The target is a peptidase A2 domain-containing protein from Sphingomonadales.

Target sequence: MLVQRCALDQHRLVIPVSVSKPSFDSGTFMGHFSQERHRALVDTGAQRTVVSRTVIAEQNLFRTGHMEFSGLHGPQTHSRYLAAIGIWAHRVDSNAASASLAGTELSIFAIETPFEVVDMDDNLNFDLILGFDVLKQFSFKFDHQDKEFEMVVKP

Starting binder sequence: MEFKSLDDLIKELKGFRFYLKTIVENYDENVEEILRKYAKDAVEYFKKTQGVDVDLDEVLKLVEKQ

Predicted complex (target, then binder):
Amino acid sequence: MLVQRCALDQHRLVIPVSVSKPSFDSGTFMGHFSQERHRALVDTGAQRTVVSRTVIAEQNLFRTGHMEFSGLHGPQTHSRYLAAIGIWAHRVDSNAASASLAGTELSIFAIETPFEVVDMDDNLNFDLILGFDVLKQFSFKFDHQDKEFEMVVKP
Amino acid sequence: MEFKSLDDLIKELKGFRFYLKTIVENYDENVEEILRKYAKDAVEYFKKTQGVDVDLDEVLKLVEKQ
């Protein structure tokens, strides 16, 4: 079982992810991720995953088109890119009733489909916004009493 | 990501075409135009890394075959 957990004492849920240029060898999608980990904001209110222009350039993502957004200063055009996404999570025993993450190693879960992501300007707080297009495949627990967010990446 | 042969290049482009049809929103885009742009970049990369100049139109014909 692969699980990511965050303390809820923050105003934002940020988890480690990797982004790469997809490979499609023999009709099989593959993500080949470096060890570089990016700060991903978990945002179920975003319909699309968004990636900073620095990450797009570093990973040499392929541009598939454009999209127009309404902005404070009128319409803004953003580019769309094809990306592979991997989520870094803790390996835990699925039989454990109260699994501790202490001493567990991080493993990457390579999502088995590519995504069409939208670019954004760089900022100081996060490198990506994980939208519902990615998040809808995972189970979530949001526990105010235990001050914990949990995402089950792989059951 | 390394294309060591023409066969590797064709396999990559077939995979790209398959997945492109399933994930790209297509209201205003032509899948074949996007494929052609991707194939052009892949052919240029193949030329740079393997020193082999291949014809884009011939490559696309091979990709369209089963």
């Amino acid at each position: 079982m692969l699980v990511q957990r965050c303390a809820l004492d923050q105003h934002r849920l940020v988890i480690p992810v990797s982004v790469s240029k997809p490979s499609f060898d023999s009709g099989t999608f593959m993500g080949h991720f470096s060890q570089e980990r990016h700060r991903a904001l978990v945002d179920t209110g975003a319909q699309r995953t968004v990636v900073s222009r620095t990450v797009i350039a570093e990973q040499n993502l392929f541009r598939t088109g454009h999209m127009e957004f309404s902005g404070l200063h009128g319409p803004q055009t953003h580019s769309r890119y094809l990306a592979a996404i991997g989520i870094w999570a803790h390996r835990v025993d699925s039989n454990a009733a109260s699994a501790s993450l202490a001493g567990t190693e991080l493993s990457i879960f390579a999502i088995e489909t590519p995504f069409e992501v939208v670019d954004m300007d760089d900022n100081l707080n996060f490198d990506l916004i994980l939208g519902f297009d990615v998040l809808k495949q995972f189970s979530f627990k949001f526990d105010h009493q235990d001050k914990e967010f949990e995402m089950v990446v792989k059951p | 990501m390394e294309f060591k042969s023409l066969d590797d290049l064709i396999k990559e482009l077939k995979g790209f075409r398959f997945y492109l049809k399933t994930i790209v929103e297509n209201y205003d885009e032509n899948v074949e135009e996007i494929l052609r742009k991707y194939a052009k970049d892949a052919v240029e990369y193949f030329k740079k890394t393997q020193g082999v100049d291949v014809d884009l139109d011939e490559v696309l014909k091979l990709v369209e075959k089963q």

All structures and binding effects described here are computed, and none has been measured.

## Mutant 1: Glu12Asn + Ile23Ala

The starting binder serves as the baseline. In its first helix, Glu12 lies against target Phe24 and hydrogen-bonds to that residue's backbone, while Ile23 rests on target Pro114. Engineered into the baseline, these mutations loosen predicted binding. No reliable binding mode emerges, perhaps because both shorter side chains fall short of their partners.

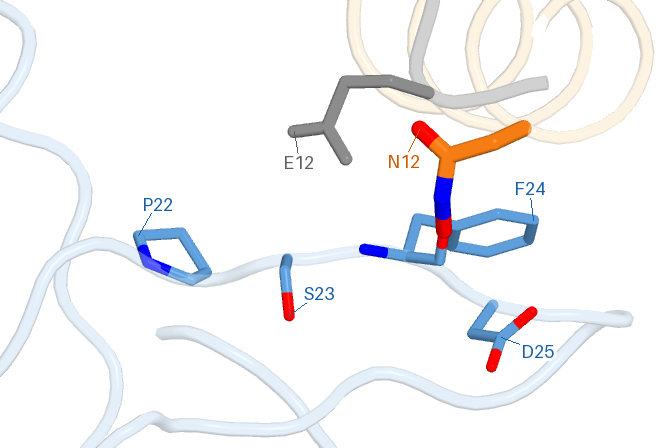
Glu12Asn near target Ser23, Phe24 and Asp25, with the old side chain gray, the new one orange and target residues blue. Only one of the repeated predictions is pictured each time, with dashes for its possible hydrogen bonds; some don't hold up in repeat predictions, and the text doesn't count them.

## Mutant 2: Glu12Asn + Gly15Ala

The change at Glu12, partner of target Phe24, is now paired with one at Gly15, which grazes target Phe24 and Gly27. The binder likely ranks below the baseline. Its placement is uncertain, so a lost hydrogen bond cannot be distinguished from crowding by the added methyl group.

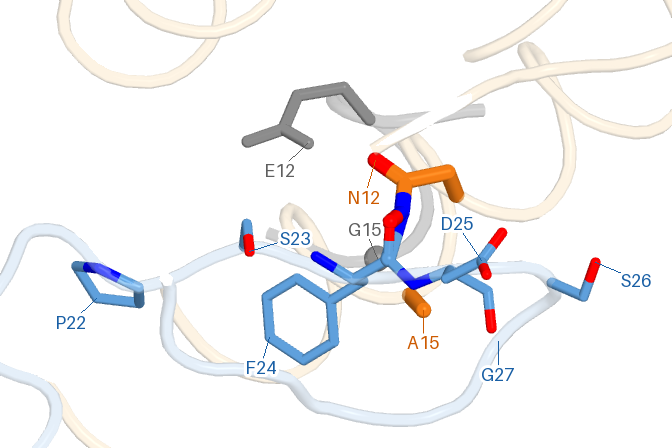
Glu12Asn + Gly15Ala beside target Phe24, Asp25 and Gly27.

## Mutant 3: Glu12Met + Ile23Leu

Hydrophobic side chains replace Glu12, at target Phe24, and Ile23, at target Pro114. Against the baseline, this pair is predicted to underperform, and no dependable complex results. Methionine has roughly glutamate's reach but lacks its strong hydrogen-bond acceptors, and leucine branches differently from isoleucine. Either difference could matter.

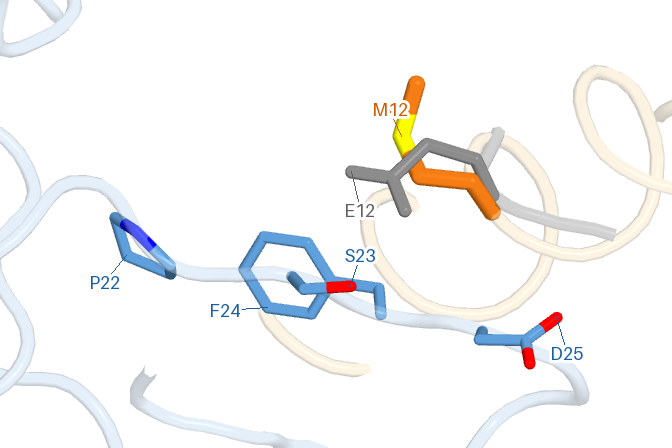
Glu12Met laid onto the baseline pose, near target Ser23, Phe24 and Asp25.

## Mutant 4: Glu12Ser + Val24Arg

Glu12 holds the backbone of target Phe24, and binder Val24 brushes target Arg80 and Glu116. The mutant binds less well than the baseline in the prediction, with no settled orientation. Serine may be too short for the backbone bond, and the new arginine may be repelled by target Arg80.

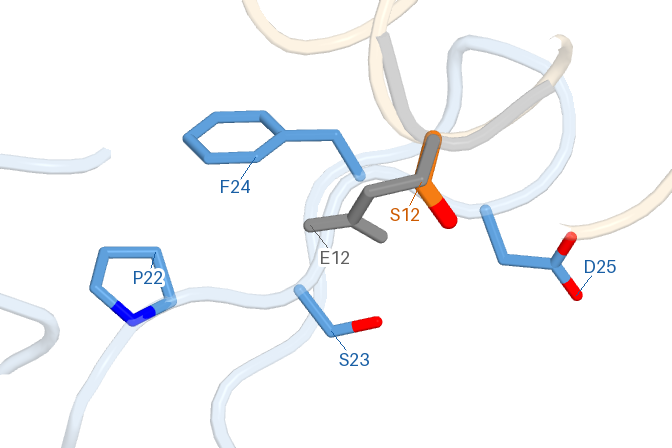
Glu12Ser laid onto the baseline pose, near target Ser23, Phe24 and Asp25.

## Mutant 5: Gly15Glu + Val24Thr

Both original residues touch the target only lightly, Gly15 at Phe24 and Gly27, and Val24 at Arg80 and Glu116. Together the mutations weaken modelled binding and leave the pose unresolved. Threonine is close to valine in shape, making the added bulk and charge of glutamate the more obvious, though unproven, cause.

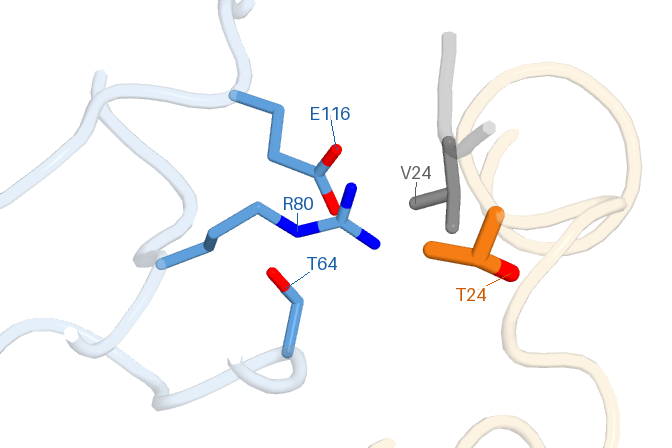
Val24Thr near target Thr64, Arg80 and Glu116.

## Mutant 6: Ile23Val + Glu25Asp

Ile23 leans on target Pro114, whereas Glu25 has no persistent partner. With each shortened by one carbon, the binder is expected to fall below the baseline. It cannot be placed with confidence. Valine may cover the proline less well, and aspartate may destabilize the helix.

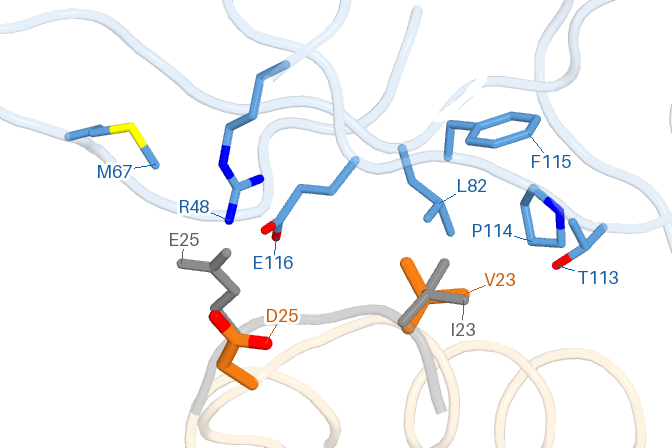
Ile23Val + Glu25Asp with target residues including Pro114 and Glu116.

## Mutant 7: Glu12Asn + Gln50Tyr

Glu12 engages target Phe24, while Gln50, in the second helix, makes no lasting target contact. The combination underperforms the baseline in computed binding and yields no trustworthy pose. Every mutant lacking Glu12 so far has ranked lower, which suggests that its backbone bond matters, although each also carries a second mutation.

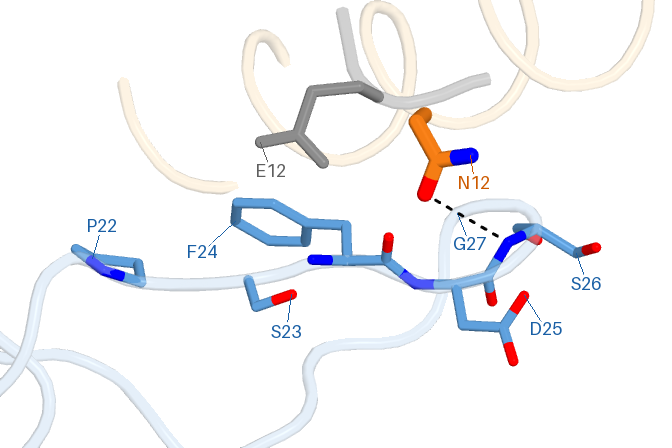
Glu12Asn alongside target Phe24, Asp25 and Ser26.

## Mutant 8: Phe16Ala + Asn30Asp

Phe16 sits against a hydrophobic patch formed by target Phe24, Phe62 and Leu82. Asn30, in the loop between the helices, has no stable partner. This mutant is predicted to bind far better than the baseline and takes its place, so both mutations carry forward.

Ala16 touches only target Phe24, and Asp30 remains unengaged. The binder shifts, bringing its Phe3, Leu20 and Lys37 against target Phe62, Leu82 and Thr64, respectively. Its Met1, Lys11 and Ile34 release target Ser23, Ser26 and Phe62. The large ring may have been propping the helices away from a better fit, although a contribution from Asp30 cannot be excluded.

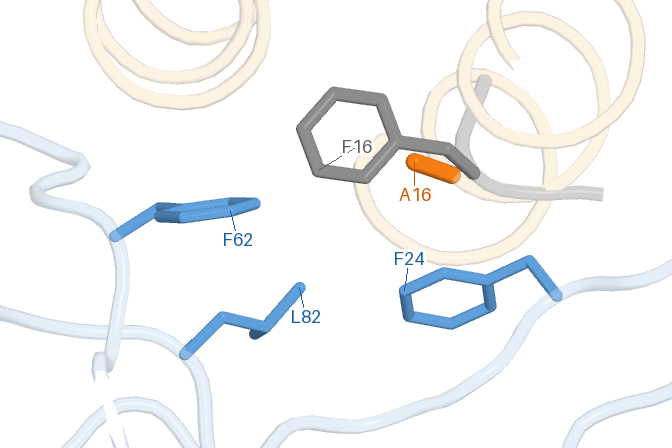
Phe16Ala beside target Phe24, Phe62 and Leu82.

## Mutant 9: Ala16Glu + Ile23Lys

Ala16 contacts target Phe24, and Ile23 contacts target Pro114. Introducing these charges sharply weakens predicted binding, and no clear binding mode remains. Charged groups are costly to strip of water, a plausible problem at both nonpolar sites.

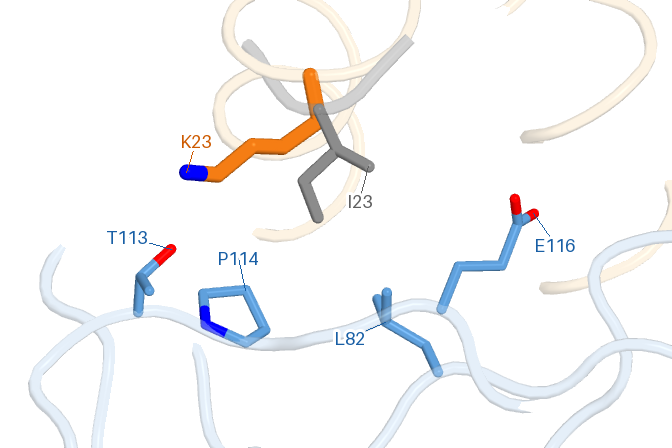
Ile23Lys laid onto the baseline pose, near target Leu82, Pro114 and Glu116.

## Mutant 10: Tyr19Leu + Ala42Arg

Tyr19 spans target Phe24, Phe29 and Pro114, while Ala42 meets target Phe62. The mutant likely ranks far below the baseline, and its docking is uncertain. Leucine may be too small to bridge the three rings, and arginine too large for the space at Phe62.

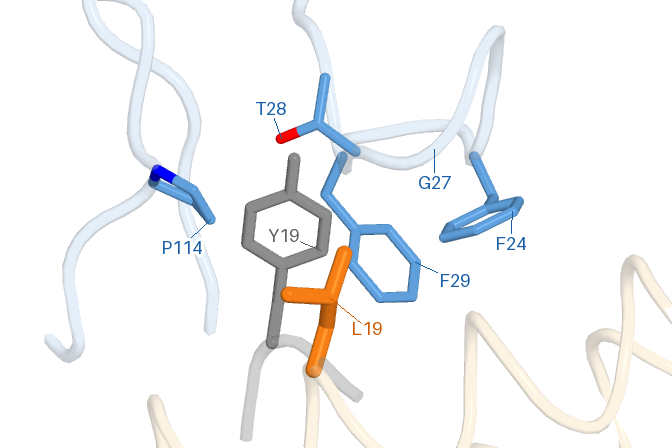
Tyr19Leu among target Phe24, Phe29 and Pro114.

## Mutant 11: Gly15Leu + Tyr45Asp

Gly15 skims target Phe24, and Tyr45 lies across target Lys21, Asn60 and Phe62. By computation, the pair falls far short of the baseline. Leu15 does settle against Phe24, but Asp45 finds no regular partner. Binder Glu12 and Leu20 also lose contact with target Ser23 and Leu82. The added leucine contact probably cannot repay these losses.

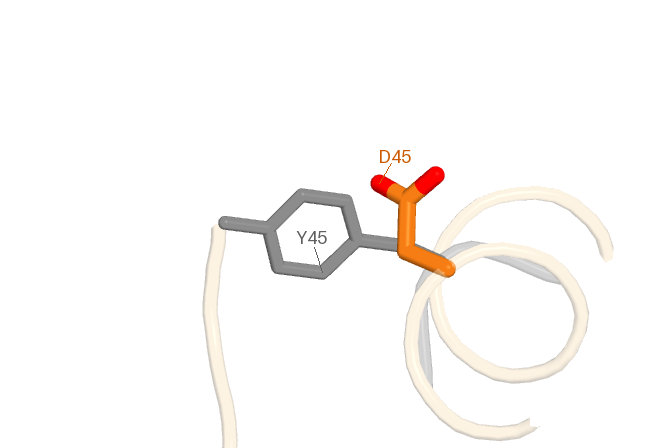
Tyr45Asp, with the old binder laid onto the new pose and no target residue close enough to draw.

## Mutant 12: Phe18Ile + Tyr45Glu

Phe18 has no consistent target contact, while Tyr45 covers target Lys21, Asn60 and Phe62. Predicted binding is much poorer than the baseline's. Ile18 just reaches target Gly27, and Glu45 is unengaged. Some contacts form elsewhere, including a backbone bond from binder Lys11 to target Ser26, but those of binder Phe3, Leu20 and Lys37 with target Phe62, Leu82 and Thr64 vanish. Both acidic replacements suggest that the ring of Tyr45 offers more than a negative charge near target Lys21.

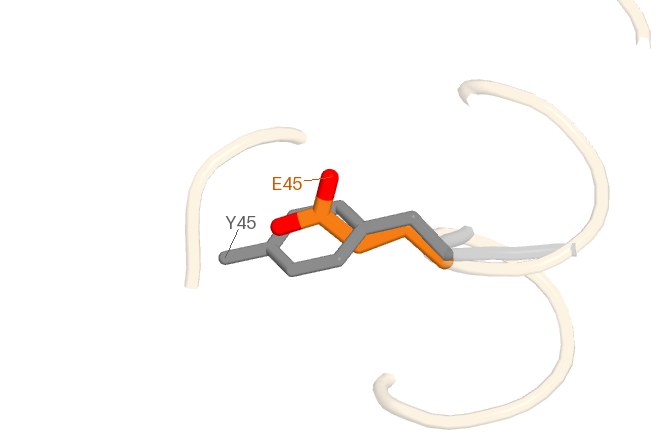
Tyr45Glu, with the old binder laid onto the new pose and no target residue near enough to show.

## Mutant 13: Glu29Tyr + Tyr38Trp

Glu29 forms a salt bridge with target Arg80. Tyr38 nestles against target Phe62 and Leu82 and makes a backbone-to-backbone hydrogen bond with target Arg63. These mutations greatly loosen modelled binding, leaving no credible pose. Tyr29 cannot form the salt bridge, and tryptophan may overfill the site at position 38.

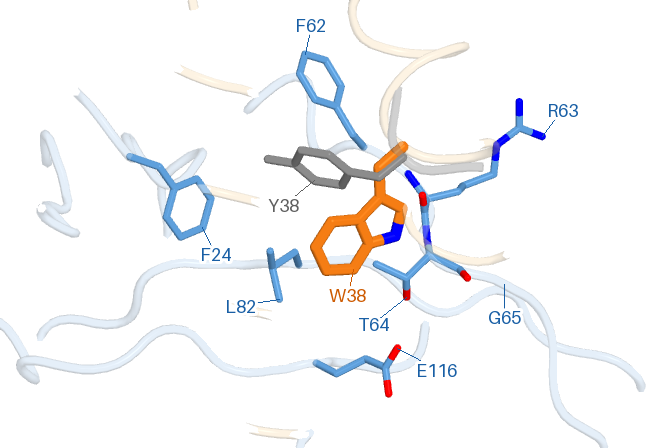
Tyr38Trp laid onto the baseline pose, near target Phe62, Arg63 and Leu82.

## Mutant 14: Glu29Asp + Ile34Pro

Glu29 pairs with target Arg80, and Ile34 rests on target Thr64. The binder likely ranks alongside the baseline, which is retained. Asp29 loses the salt bridge, while Pro34 still touches Thr64. Binder Lys37 and Tyr38 gain contacts with target Gly65 and Thr64, respectively. Either the bridge is dispensable here or the new packing offsets its loss.

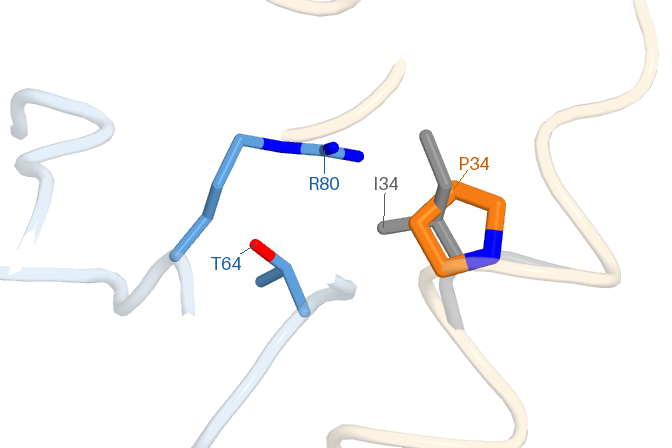
Ile34Pro near target Thr64 and Arg80.

## Mutant 15: Tyr19Ile + Tyr38Asp

Tyr19 contacts target Phe24, Phe29 and Pro114, and Tyr38 engages target Phe62, Arg63 and Leu82. Without them, the binder is expected to perform far worse than the baseline. No firm pose is found. Each helix gives up a broad aromatic surface, which probably leaves the hydrophobic patch poorly covered.

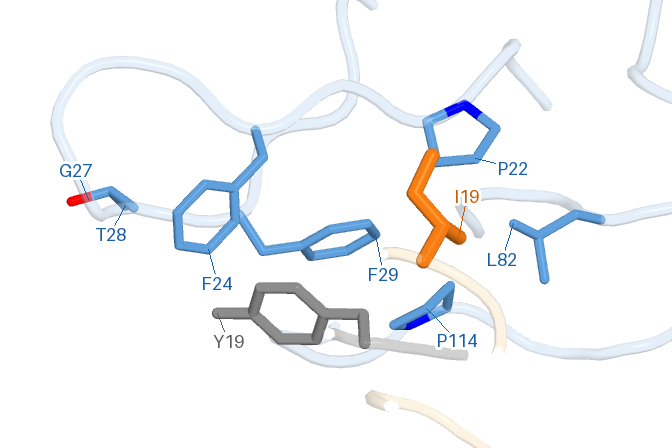
Tyr19Ile near target Phe24, Phe29 and Pro114.

## Mutant 16: Ile34Val + Lys37Gln

Ile34 and Lys37, about a helical turn apart, both touch target Thr64. This mutant outperforms the baseline in predicted binding and becomes the new baseline, keeping both mutations. Val34 and Gln37 maintain the Thr64 contacts, Gln37 also reaches target Arg63, and binder Glu29 now packs against target Arg80. Neutral glutamine may suit the neighborhood of Arg63 better than positive lysine, though valine could share the credit.

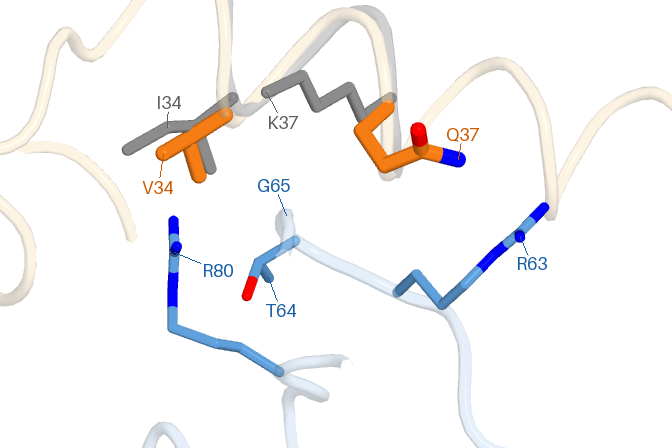
Lys37Gln + Ile34Val beside target Arg63, Thr64 and Arg80.

## Mutant 17: Tyr27Asn + Asp41Glu

Tyr27 lies against target Arg48. Asp41 touches target Phe62 and grips target Arg63 through packing, a salt bridge and a hydrogen bond to its backbone. The mutations markedly weaken computed binding.

Asn27 hydrogen-bonds to target Arg48 and Glu116 and touches target Arg80, while Glu41 pairs with target Lys21 instead of Arg63. The binder shifts, its Val34 and Gln37 meeting target Phe62 as its Phe3 and Leu20 leave target Phe62 and Leu82. The new polar bonds apparently do not make up for the Arg63 grip and the original packing.

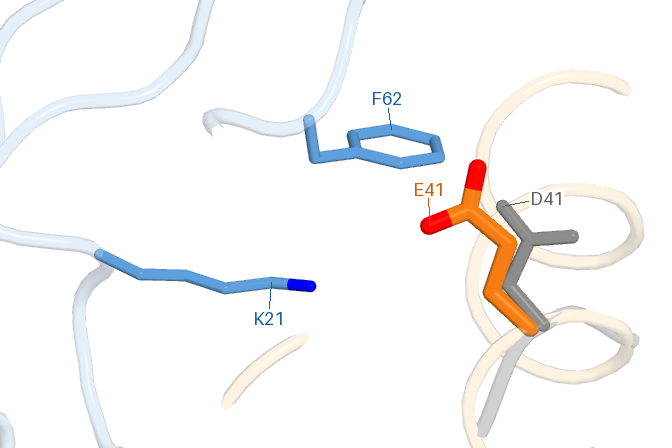
Asp41Glu near target Lys21 and Phe62, with the old binder laid onto the new pose.

## Mutant 18: Ala16Trp + Tyr38Asp

Ala16 sits against target Phe24, and Tyr38 against target Phe62 and Leu82, with its backbone bonded to target Arg63. The mutant likely ranks well below the baseline by a wide margin, with no reliable placement. Tryptophan may restore the crowding inferred for binder Phe16, while aspartate brings charge to a nonpolar surface.

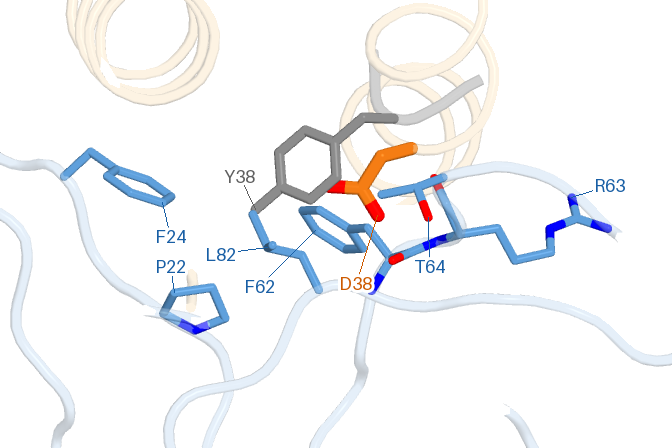
Tyr38Asp laid onto the baseline pose, near target Phe24, Phe62 and Leu82.

## Mutant 19: Leu20Met + Glu29Lys

Leu20 contacts target Leu82. Glu29 now forms salt bridges with target Arg48 and Arg80, despite lying close to the like-charged target Glu116. The pair is predicted to underperform the baseline. Met20 only brushes target Thr64 and Leu82, and Lys29 has no lasting partner. Binder Tyr45 trades its hydrogen bond to target Lys21 for packing, and binder Met1 and Glu12 gain contacts with target His32 and Asp25. Looser hydrophobic contact and a positive charge near two arginines are both plausible causes.

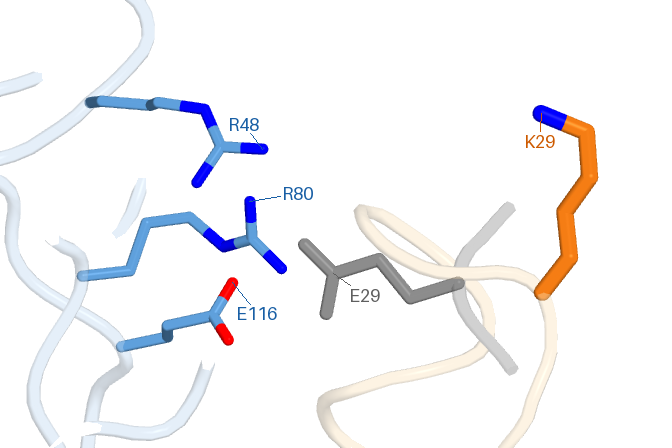
Glu29Lys near target Arg48, Arg80 and Glu116.

## What the target favors

The best design is mutant 16, carrying Phe16Ala + Asn30Asp + Ile34Val + Lys37Gln. It has a confidently modelled interface and is predicted to bind far better than the starting binder.

Final binder sequence: MEFKSLDDLIKELKGARFYLKTIVENYDEDVEEVLRQYAKDAVEYFKKTQGVDVDLDEVLKLVEKQ

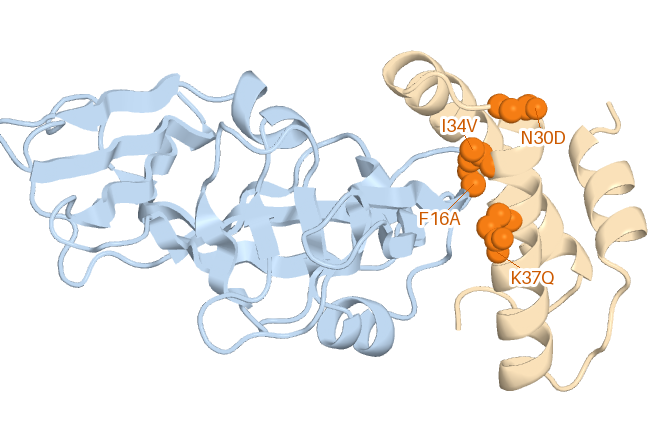
The final complex, with the target pale blue, the binder pale orange and side chains that differ from the start as orange spheres.

The predictions favor broad coverage of the target's hydrophobic surface, though the paired mutations leave each individual preference an inference. Binder Tyr19 spans target Phe24, Phe29 and Pro114, Tyr38 covers target Phe62 and Leu82, and Tyr45 joins target Lys21, Asn60 and Phe62. Leu20 and Ile23 add aliphatic packing at target Leu82 and Pro114, and Phe3 adds a ring at target Phe62. Small residues appear to suit binder positions 15, 16 and 42, with alanine at 16 accompanying the largest gain.

Around this core, the predictions favor polar groups of the right length. Binder Glu12 reaches the backbone of target Phe24, Asp41 holds target Arg63, and Glu29 pairs with target Arg48 and Arg80, though aspartate at 29 is tolerated alongside Pro34. Compact Val34 and neutral Gln37 suit the strand at target Thr64. The changes to avoid are bulk or charge at binder position 16, replacement of the three central tyrosines, and positive charge facing the target's arginines.